# A minibinder against small ribosomal subunit protein eS17

The target was small ribosomal subunit protein eS17 from unclassified Candidatus Micrarchaeota.

Target sequence: MGRVKGTHLKRMAKQLVKGHSSSFTEDFDKNKRKIDELKIVGESKTERNKLAGAVTSLKRTAKRVREAREKESA

Starting binder sequence: MSLTRMIIELIRLIKKAARAKDKEEKRRILRRLEELIDEFEEEIERRARQKELSRKEIEFFMMIAQEFWEIYEILAQ

This is the structural model for those sequences.
Amino acid sequence: MGRVKGTHLKRMAKQLVKGHSSSFTEDFDKNKRKIDELKIVGESKTERNKLAGAVTSLKRTAKRVREAREKESA
Amino acid sequence: MSLTRMIIELIRLIKKAARAKDKEEKRRILRRLEELIDEFEEEIERRARQKELSRKEIEFFMMIAQEFWEIYEILAQ
Repeated sequence: MGRVKGTHLKRMAKQLVKGHSSSFTEDFDKNKRKIDELKIVGESKTERNKLAGAVTSLKRTAKRVREAREKESA
Repeated sequence: MSLTRMIIELIRLIKKAARAKDKEEKRRILRRLEELIDEFEEEIERRARQKELSRKEIEFFMMIAQEFWEIYEILAQ
């Protein structure tokens, strides 16, 4: 809560969240296609697959963490 | 280290923090997690200043960084 580092980056992140619904999911194939559409990893299919896997893992992990917190609060 | 590899390491730290049973261990992992999220954001900014990232890439990685901060906040409580 006491972080003020990266104010420029945090302002950009807030705009992204407000301007875009989450396009990424727990579905690897959907995430892969979205990464291809955005041209985030240009030349390497291997690196694209790694990034898609990482995003998928992040979304699954985020869900687990949120669910665990909700269980504790109940 | 590539941005993808930083994401993978951050996820590993989140999982370690989530399963830590010892409060001191969890605090240590969370401190490292906070440091690495800061480093991830700094690396995005550095590459953006050097024109190594397109606007869409910046937006994508910043969205990822925000997800990491949200998870961090949950675990730190």

Nothing was measured in the laboratory: all structures and effects on binding are computed predictions.

## Candidate 1: D38W and E59I

The binder's D38, in helix 2, only grazed target K5, and its E59, in helix 3, only grazed target H20. Predicted affinity was far lower with both mutated, and the starting design was kept. The candidate could not be placed reliably on the target, so no contacts explain the loss. Trading acids for hydrophobic groups may have suited this basic target poorly.

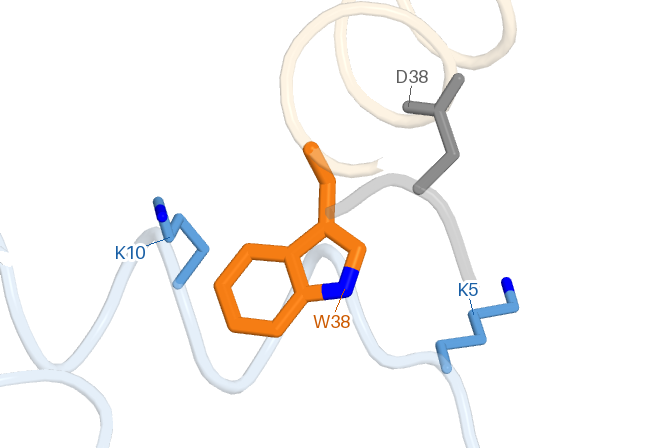
D38W near target K5 and K10, with the old side chain gray, the new one orange and target residues blue. Each close-up shows one of several predicted models, with close polar atoms joined by dashes; the text goes by what most predictions agree on, which may be fewer bonds.

## Candidate 2: M63E and W69V

In helix 3, M63 rested against target F24, while W69 lay at the fringe of target R3 and K10. The mutations were predicted to be harmless but brought no gain and were dropped. E63 stayed against target F24 and formed hydrogen bonds with target S22 and S23. V69 had no lasting partner, and binder I64 lost target L58. The new polar contacts may have offset the lost packing.

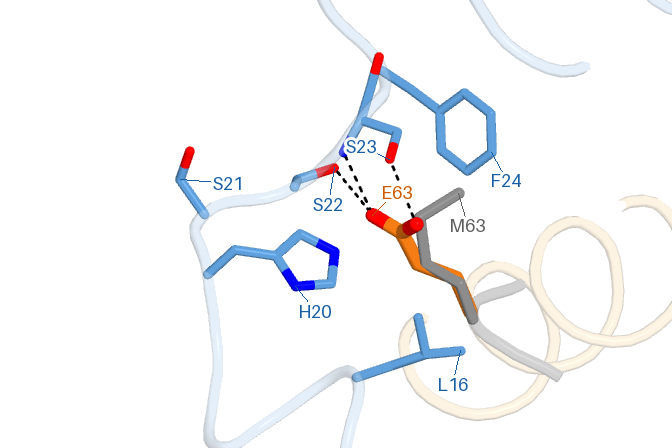
M63E beside target S22, S23 and F24.

## Candidate 3: F60I and Q66M

The ring of F60, in helix 3, sat among target F24, I40, L51 and V55, and binder Q66 touched target V17. This candidate came out about level with the starting design in the prediction and was set aside. I60 reached target F24 and L38, M66 met target A13 and K14, and binder I64 lost target L58. A smaller hydrophobic residue apparently sufficed at position 60, although M66 may have compensated.

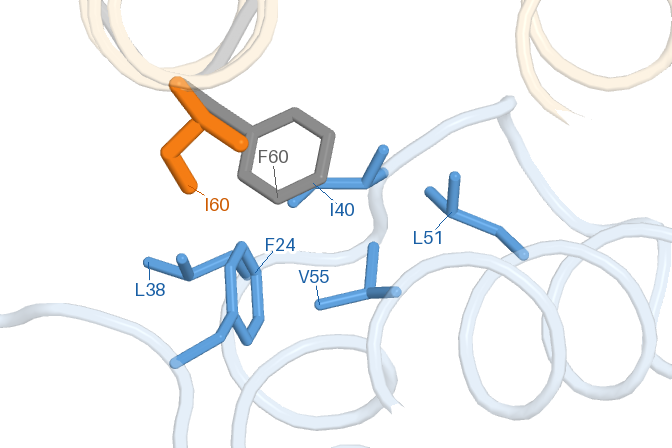
F60I among target F24, L38, I40, L51 and V55.

## Candidate 4: E57R and F68W

E57, early in helix 3, lay against target I40, and F68, three turns later, against target L58. Together the mutations were predicted to be very harmful. Both contacts survived, and R57 added a hydrogen bond to the backbone of target K39, but binder I71 lost target V65. These modest changes hardly explain so large a loss. The bulkier ring may have crowded the interface, or the added positive charge may have been unwelcome.

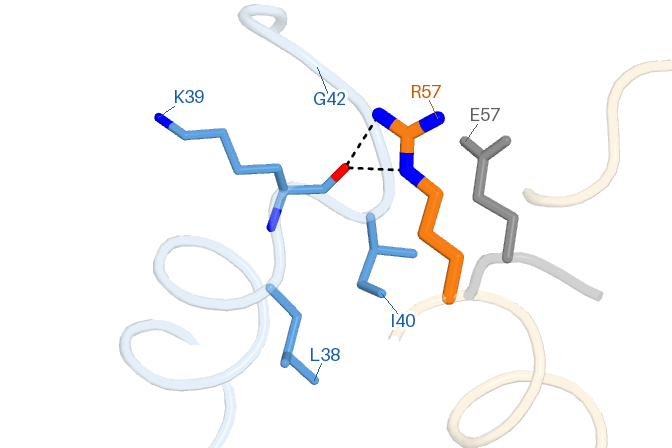
E57R next to target L38, K39 and I40.

## Candidate 5: E45N and M62F

E45, in helix 2, touched target L9, and M62, in helix 3, touched target A13. Predicted affinity was essentially unchanged, so the starting design remained the best design so far. Neither N45 nor F62 held a persistent contact, which suggests that the original contacts contributed little.

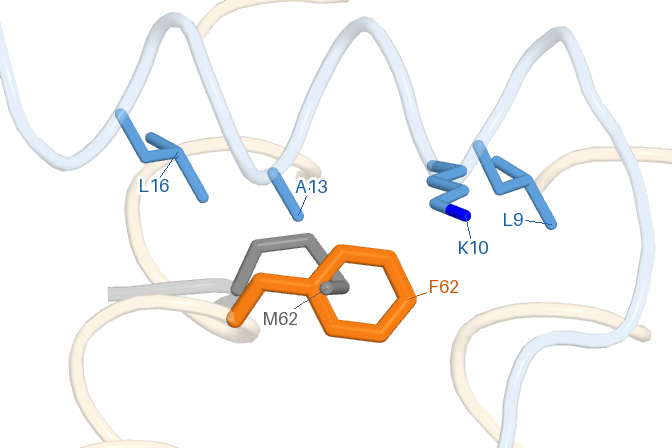
M62F near target L9, K10, A13 and L16.

## Candidate 6: E45P and Q66Y

Proline replaced the binder's E45 beside target L9, and tyrosine replaced its Q66 beside target V17. The pair came out neither ahead nor behind in the prediction and was not kept. P45 left the interface, while Y66 spread across target K10, K14 and V17. Binder E34 and E73 gained salt bridges to target K5 and K10, respectively. These contacts may have been worth little, or proline's usual cost to a helix may have cancelled them.

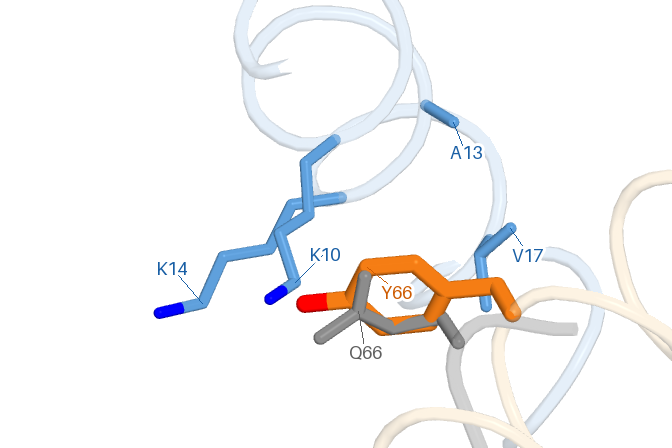
Q66Y alongside target K10, A13, K14 and V17.

## Candidate 7: I11K and F60Y

I11, in helix 1, fitted against target A54, S57 and L58, and binder F60 occupied the hydrophobic patch around target F24 and V55. The candidate fell far behind the starting design in the prediction. No dependable binding arrangement emerged. Burying a charge or a hydroxyl group against nonpolar residues was probably costly, though the two effects could not be separated.

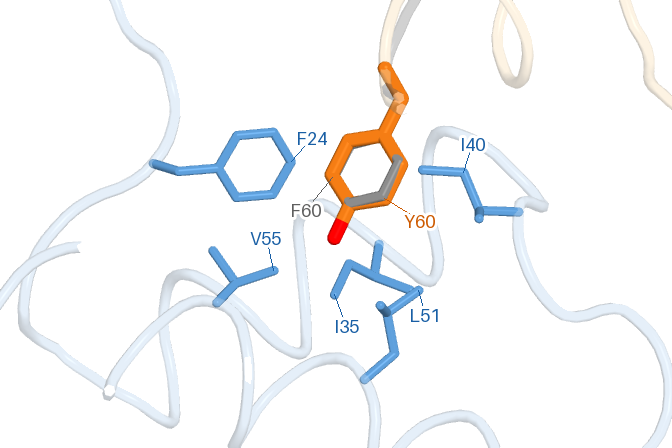
F60Y laid onto the earlier design's pose, among target F24, I35, I40, L51 and V55.

## Candidate 8: I71S and I74S

Late in helix 3, I71 covered target A62 and V65, and I74 covered target V65, R66 and R69. With serine at both positions, predicted affinity was lower. S71 scarcely reached the old partners, S74 formed a hydrogen bond with target R69, and binder E67 and E70 lost their salt bridges to target R66. The isoleucines likely supplied hydrophobic packing that also held the neighboring charges in place.

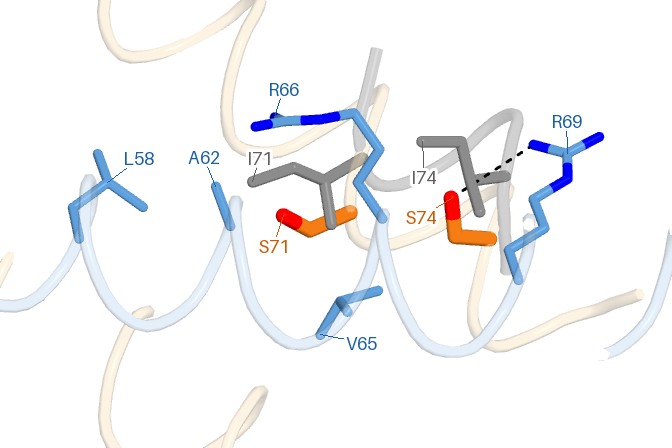
I71S and I74S opposite target A62, V65, R66 and R69.

## Candidate 9: E59K and I64M

Within helix 3, E59 made only marginal contact with target H20, and I64 leaned on target L58. Mutating both was predicted to be harmful. Yet K59 met target L16, and M64 touched target V55 as well as L58, so the contacts do not explain the result. Charge reversal near a basic target, or methionine's greater flexibility, could have outweighed the added packing.

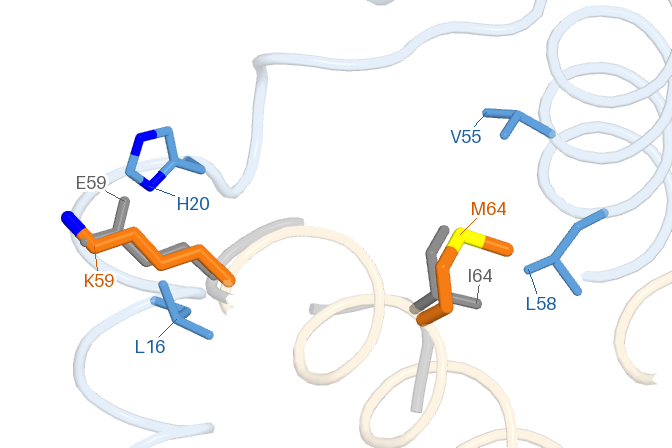
I64M and E59K with target L16, H20, V55 and L58.

## Candidate 10: K56G and F68H

K56, in helix 3, brushed target L38, and binder F68 lay against target L58. This candidate came out behind in the prediction. G56 and H68 kept those partners, but helix 1 changed its contacts: I7 gained target L51, while T4 lost target K50 and L51, and I11 lost target S57. Histidine may have been too polar for its site, or glycine may have loosened helix 3.

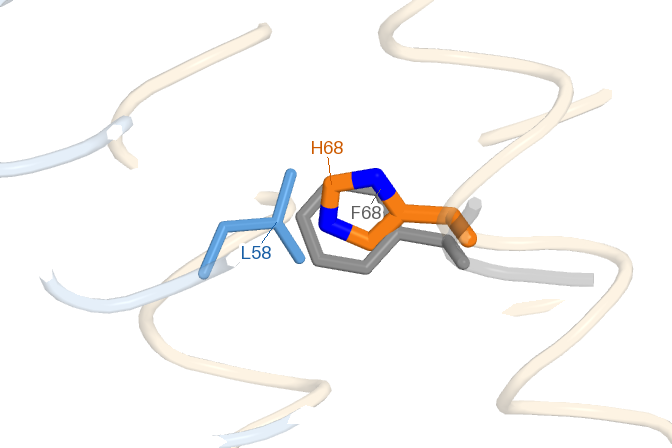
F68H beside target L58.

## Candidate 11: T4I and I14N

Along helix 1, T4 contacted target K50 and L51, and I14 just reached target T61 and V65. Predicted affinity was lower than for the starting design. I4 met target V41 and L51, while N14 only skimmed target L58 and T61. Binder I8 gained target K50, and binder I11 lost target S57. One plausible cause was asparagine, a polar residue and poor helix former, replacing a hydrophobic side chain.

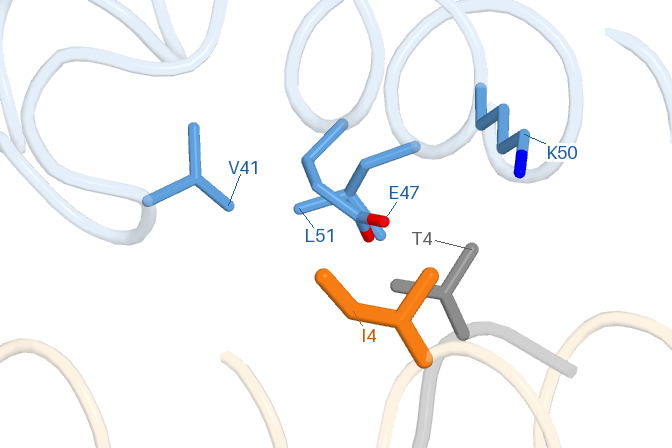
T4I near target V41, E47, K50 and L51.

## Candidate 12: I11H and E34Y

The binder's I11 sat against target A54, S57 and L58, while E34, in helix 2, was in faint contact with target R3. The combination was predicted to be harmful. H11 lost target A54 but formed hydrogen bonds with target T61 and the backbone of target S57, and Y34 formed one with target R3. Taken with I11K, this suggested that position 11 preferred a nonpolar residue, although neither mutation was tested alone.

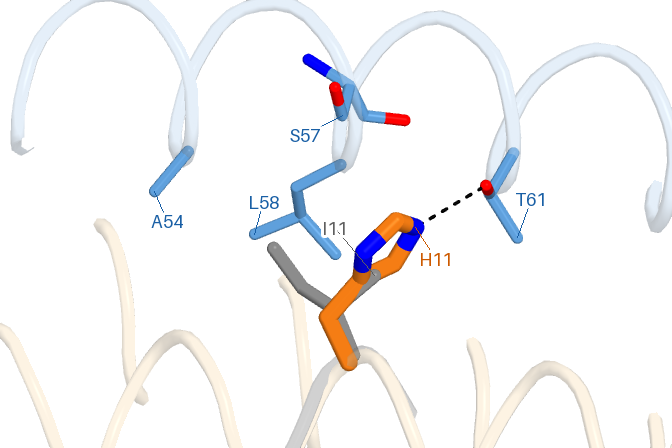
H11, from mutation I11H, among target A54, S57, L58 and T61.

## Candidate 13: E45Q and L75I

Binder E45 adjoined target L9, and L75, at the end of helix 3, adjoined target V65. Predicted affinity hardly moved, and the mutations were not retained. Both new residues kept the same partners, and binder M63 gained target H20. Such conservative exchanges probably preserved the fit, and the charge at position 45 appeared dispensable.

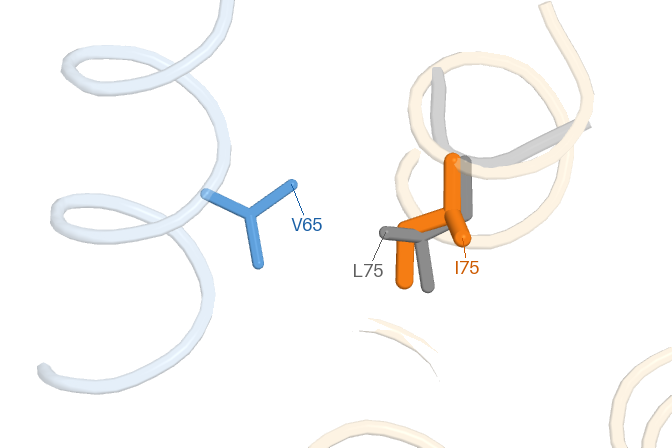
L75I beside target V65.

## Candidate 14: E59D and E67T

E67, midway along helix 3, lay across target L58 and A62 and formed salt bridges with target K59 and R66. Binder E59 grazed target H20. Shortening both put the candidate behind in the prediction. T67 retained only target L58, D59 had no stable partner, and binder E70 also lost its bridge to target R66. The loss of this charge network was the likeliest cause.

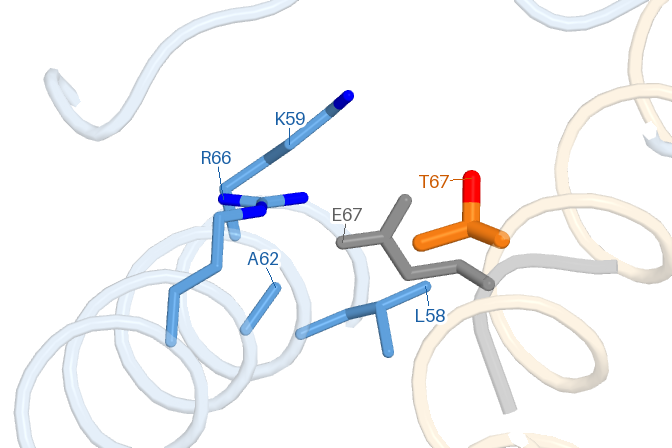
E67T facing target L58, K59, A62 and R66.

## Candidate 15: E42I and L75I

E42, in helix 2, hardly reached target L9, and binder L75 rested on target V65. These mutations were predicted to be harmless, without displacing the starting design. I42 made no lasting contact, I75 stayed on target V65, and binder I74 lost target R66. Position 42 seemed peripheral, and position 75 again accepted isoleucine.

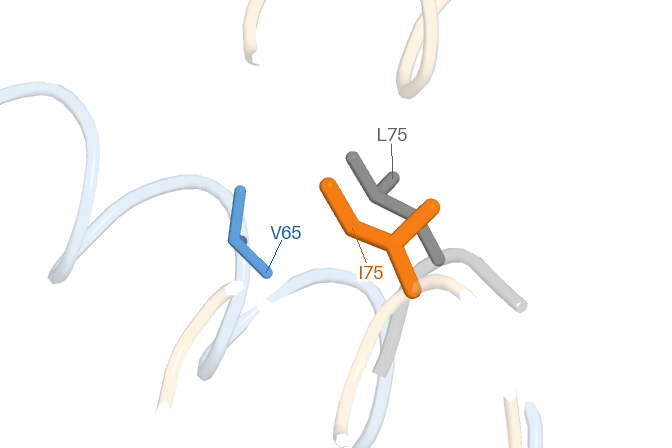
L75I with its target neighbor V65.

## Candidate 16: R5D and I7M

In helix 1, R5 held a positive charge close to that of target K50, and I7 only brushed target L51 and A54. Predicted affinity was higher, and this candidate became the best design so far. D5 formed a salt bridge with target K50, and M7 settled against target L51, A54 and V55. Binder I8 also gained target K50, though binder I74 lost target R66. Turning repulsion into attraction and extending into a hydrophobic patch could both have helped, in unknown proportions.

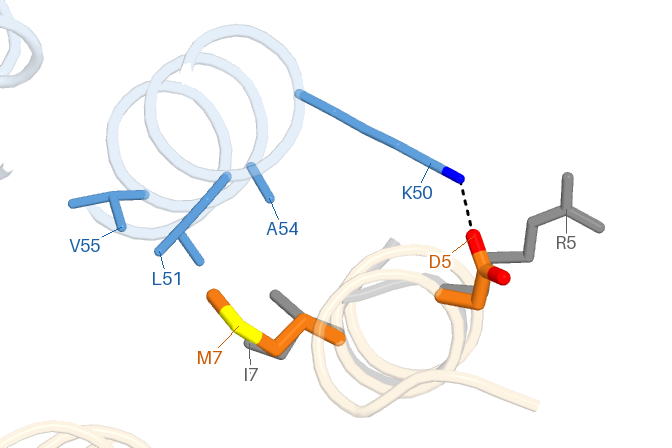
R5D and I7M with target K50, L51, A54 and V55.

## Candidate 17: E57Q and M62F

In the design carrying R5D and I7M, binder E57 lay against target I40, and binder M62 now only grazed target V17. The candidate came out ahead of that design in the prediction, and both mutations were kept. Q57 added a hydrogen bond to the backbone of target I40, and F62 rested on target A13. Binder E41 gained a salt bridge to target K10, and binder K56 and E59 met target L38 and L16, respectively.

M62F had brought no gain alongside E45N, which hints at a role for the glutamine amide. However, F62 lacked a steady contact in that earlier setting and may have contributed here.

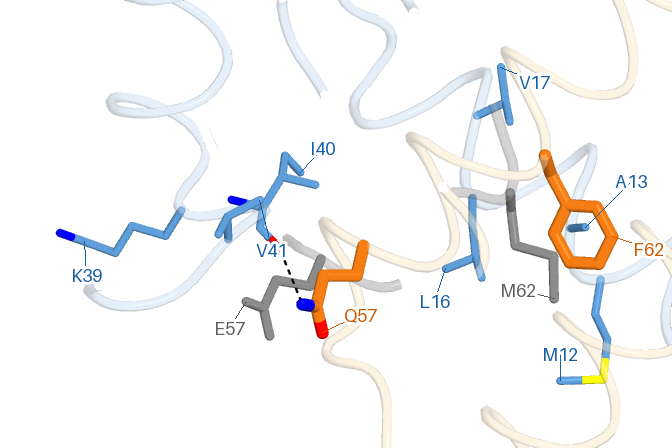
E57Q and M62F near target A13, L16, V17, K39 and I40.

## The final design

The last candidate was the best overall. It carried R5D, I7M, E57Q and M62F, its predicted affinity was far higher than that of the starting design, and its interface was modelled with confidence.

Final binder sequence: MSLTDMMIELIRLIKKAARAKDKEEKRRILRRLEELIDEFEEEIERRARQKELSRKQIEFFFMIAQEFWEIYEILAQ

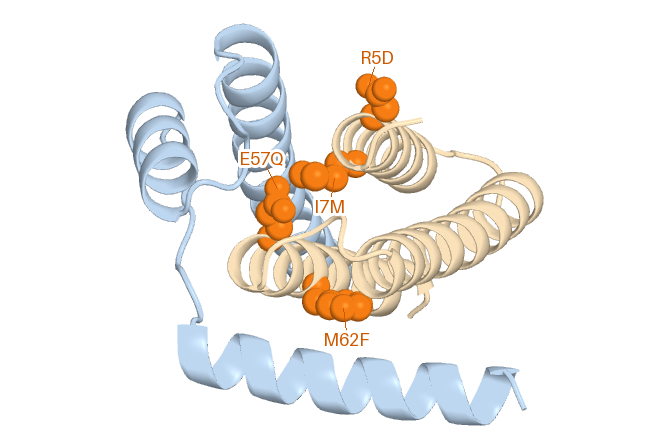
The whole final complex, with the target pale blue, the binder pale orange and side chains that differ from the start as orange spheres.

## What this target wants from a binder

The predictions favored hydrophobic coverage of the target helix running from L51 through L58 to V65. Binder M7 and I11 supplied it from helix 1, and F60, I64, F68, I71, I74 and L75 from helix 3. Isoleucine was tolerated at binder positions 60 and 75, whereas candidates with methionine at 64 or tryptophan at 68 fell behind, so shape probably mattered too.

Around this core, the predictions favored acids facing the target's bases: binder D5 at target K50, binder E67 at target K59 and R66, and binder E70 at target R66. They also favored glutamine at binder position 57, bonded to the target backbone, together with phenylalanine at 62. Binder positions 42, 45, 63, 66 and 69 accepted changes with little predicted effect.

The predictions argued against polar replacements at binder positions 11, 68, 71 and 74, and against removing the acid at 67. Every candidate that altered binder E59 also fell behind. Because mutations came in pairs, these assignments remain inferences. Added hydrogen bonds did not rescue candidates that gave up hydrophobic packing in the core along with its shape or neighboring salt bridges; predicted affinity rose when new contacts joined a largely intact interface.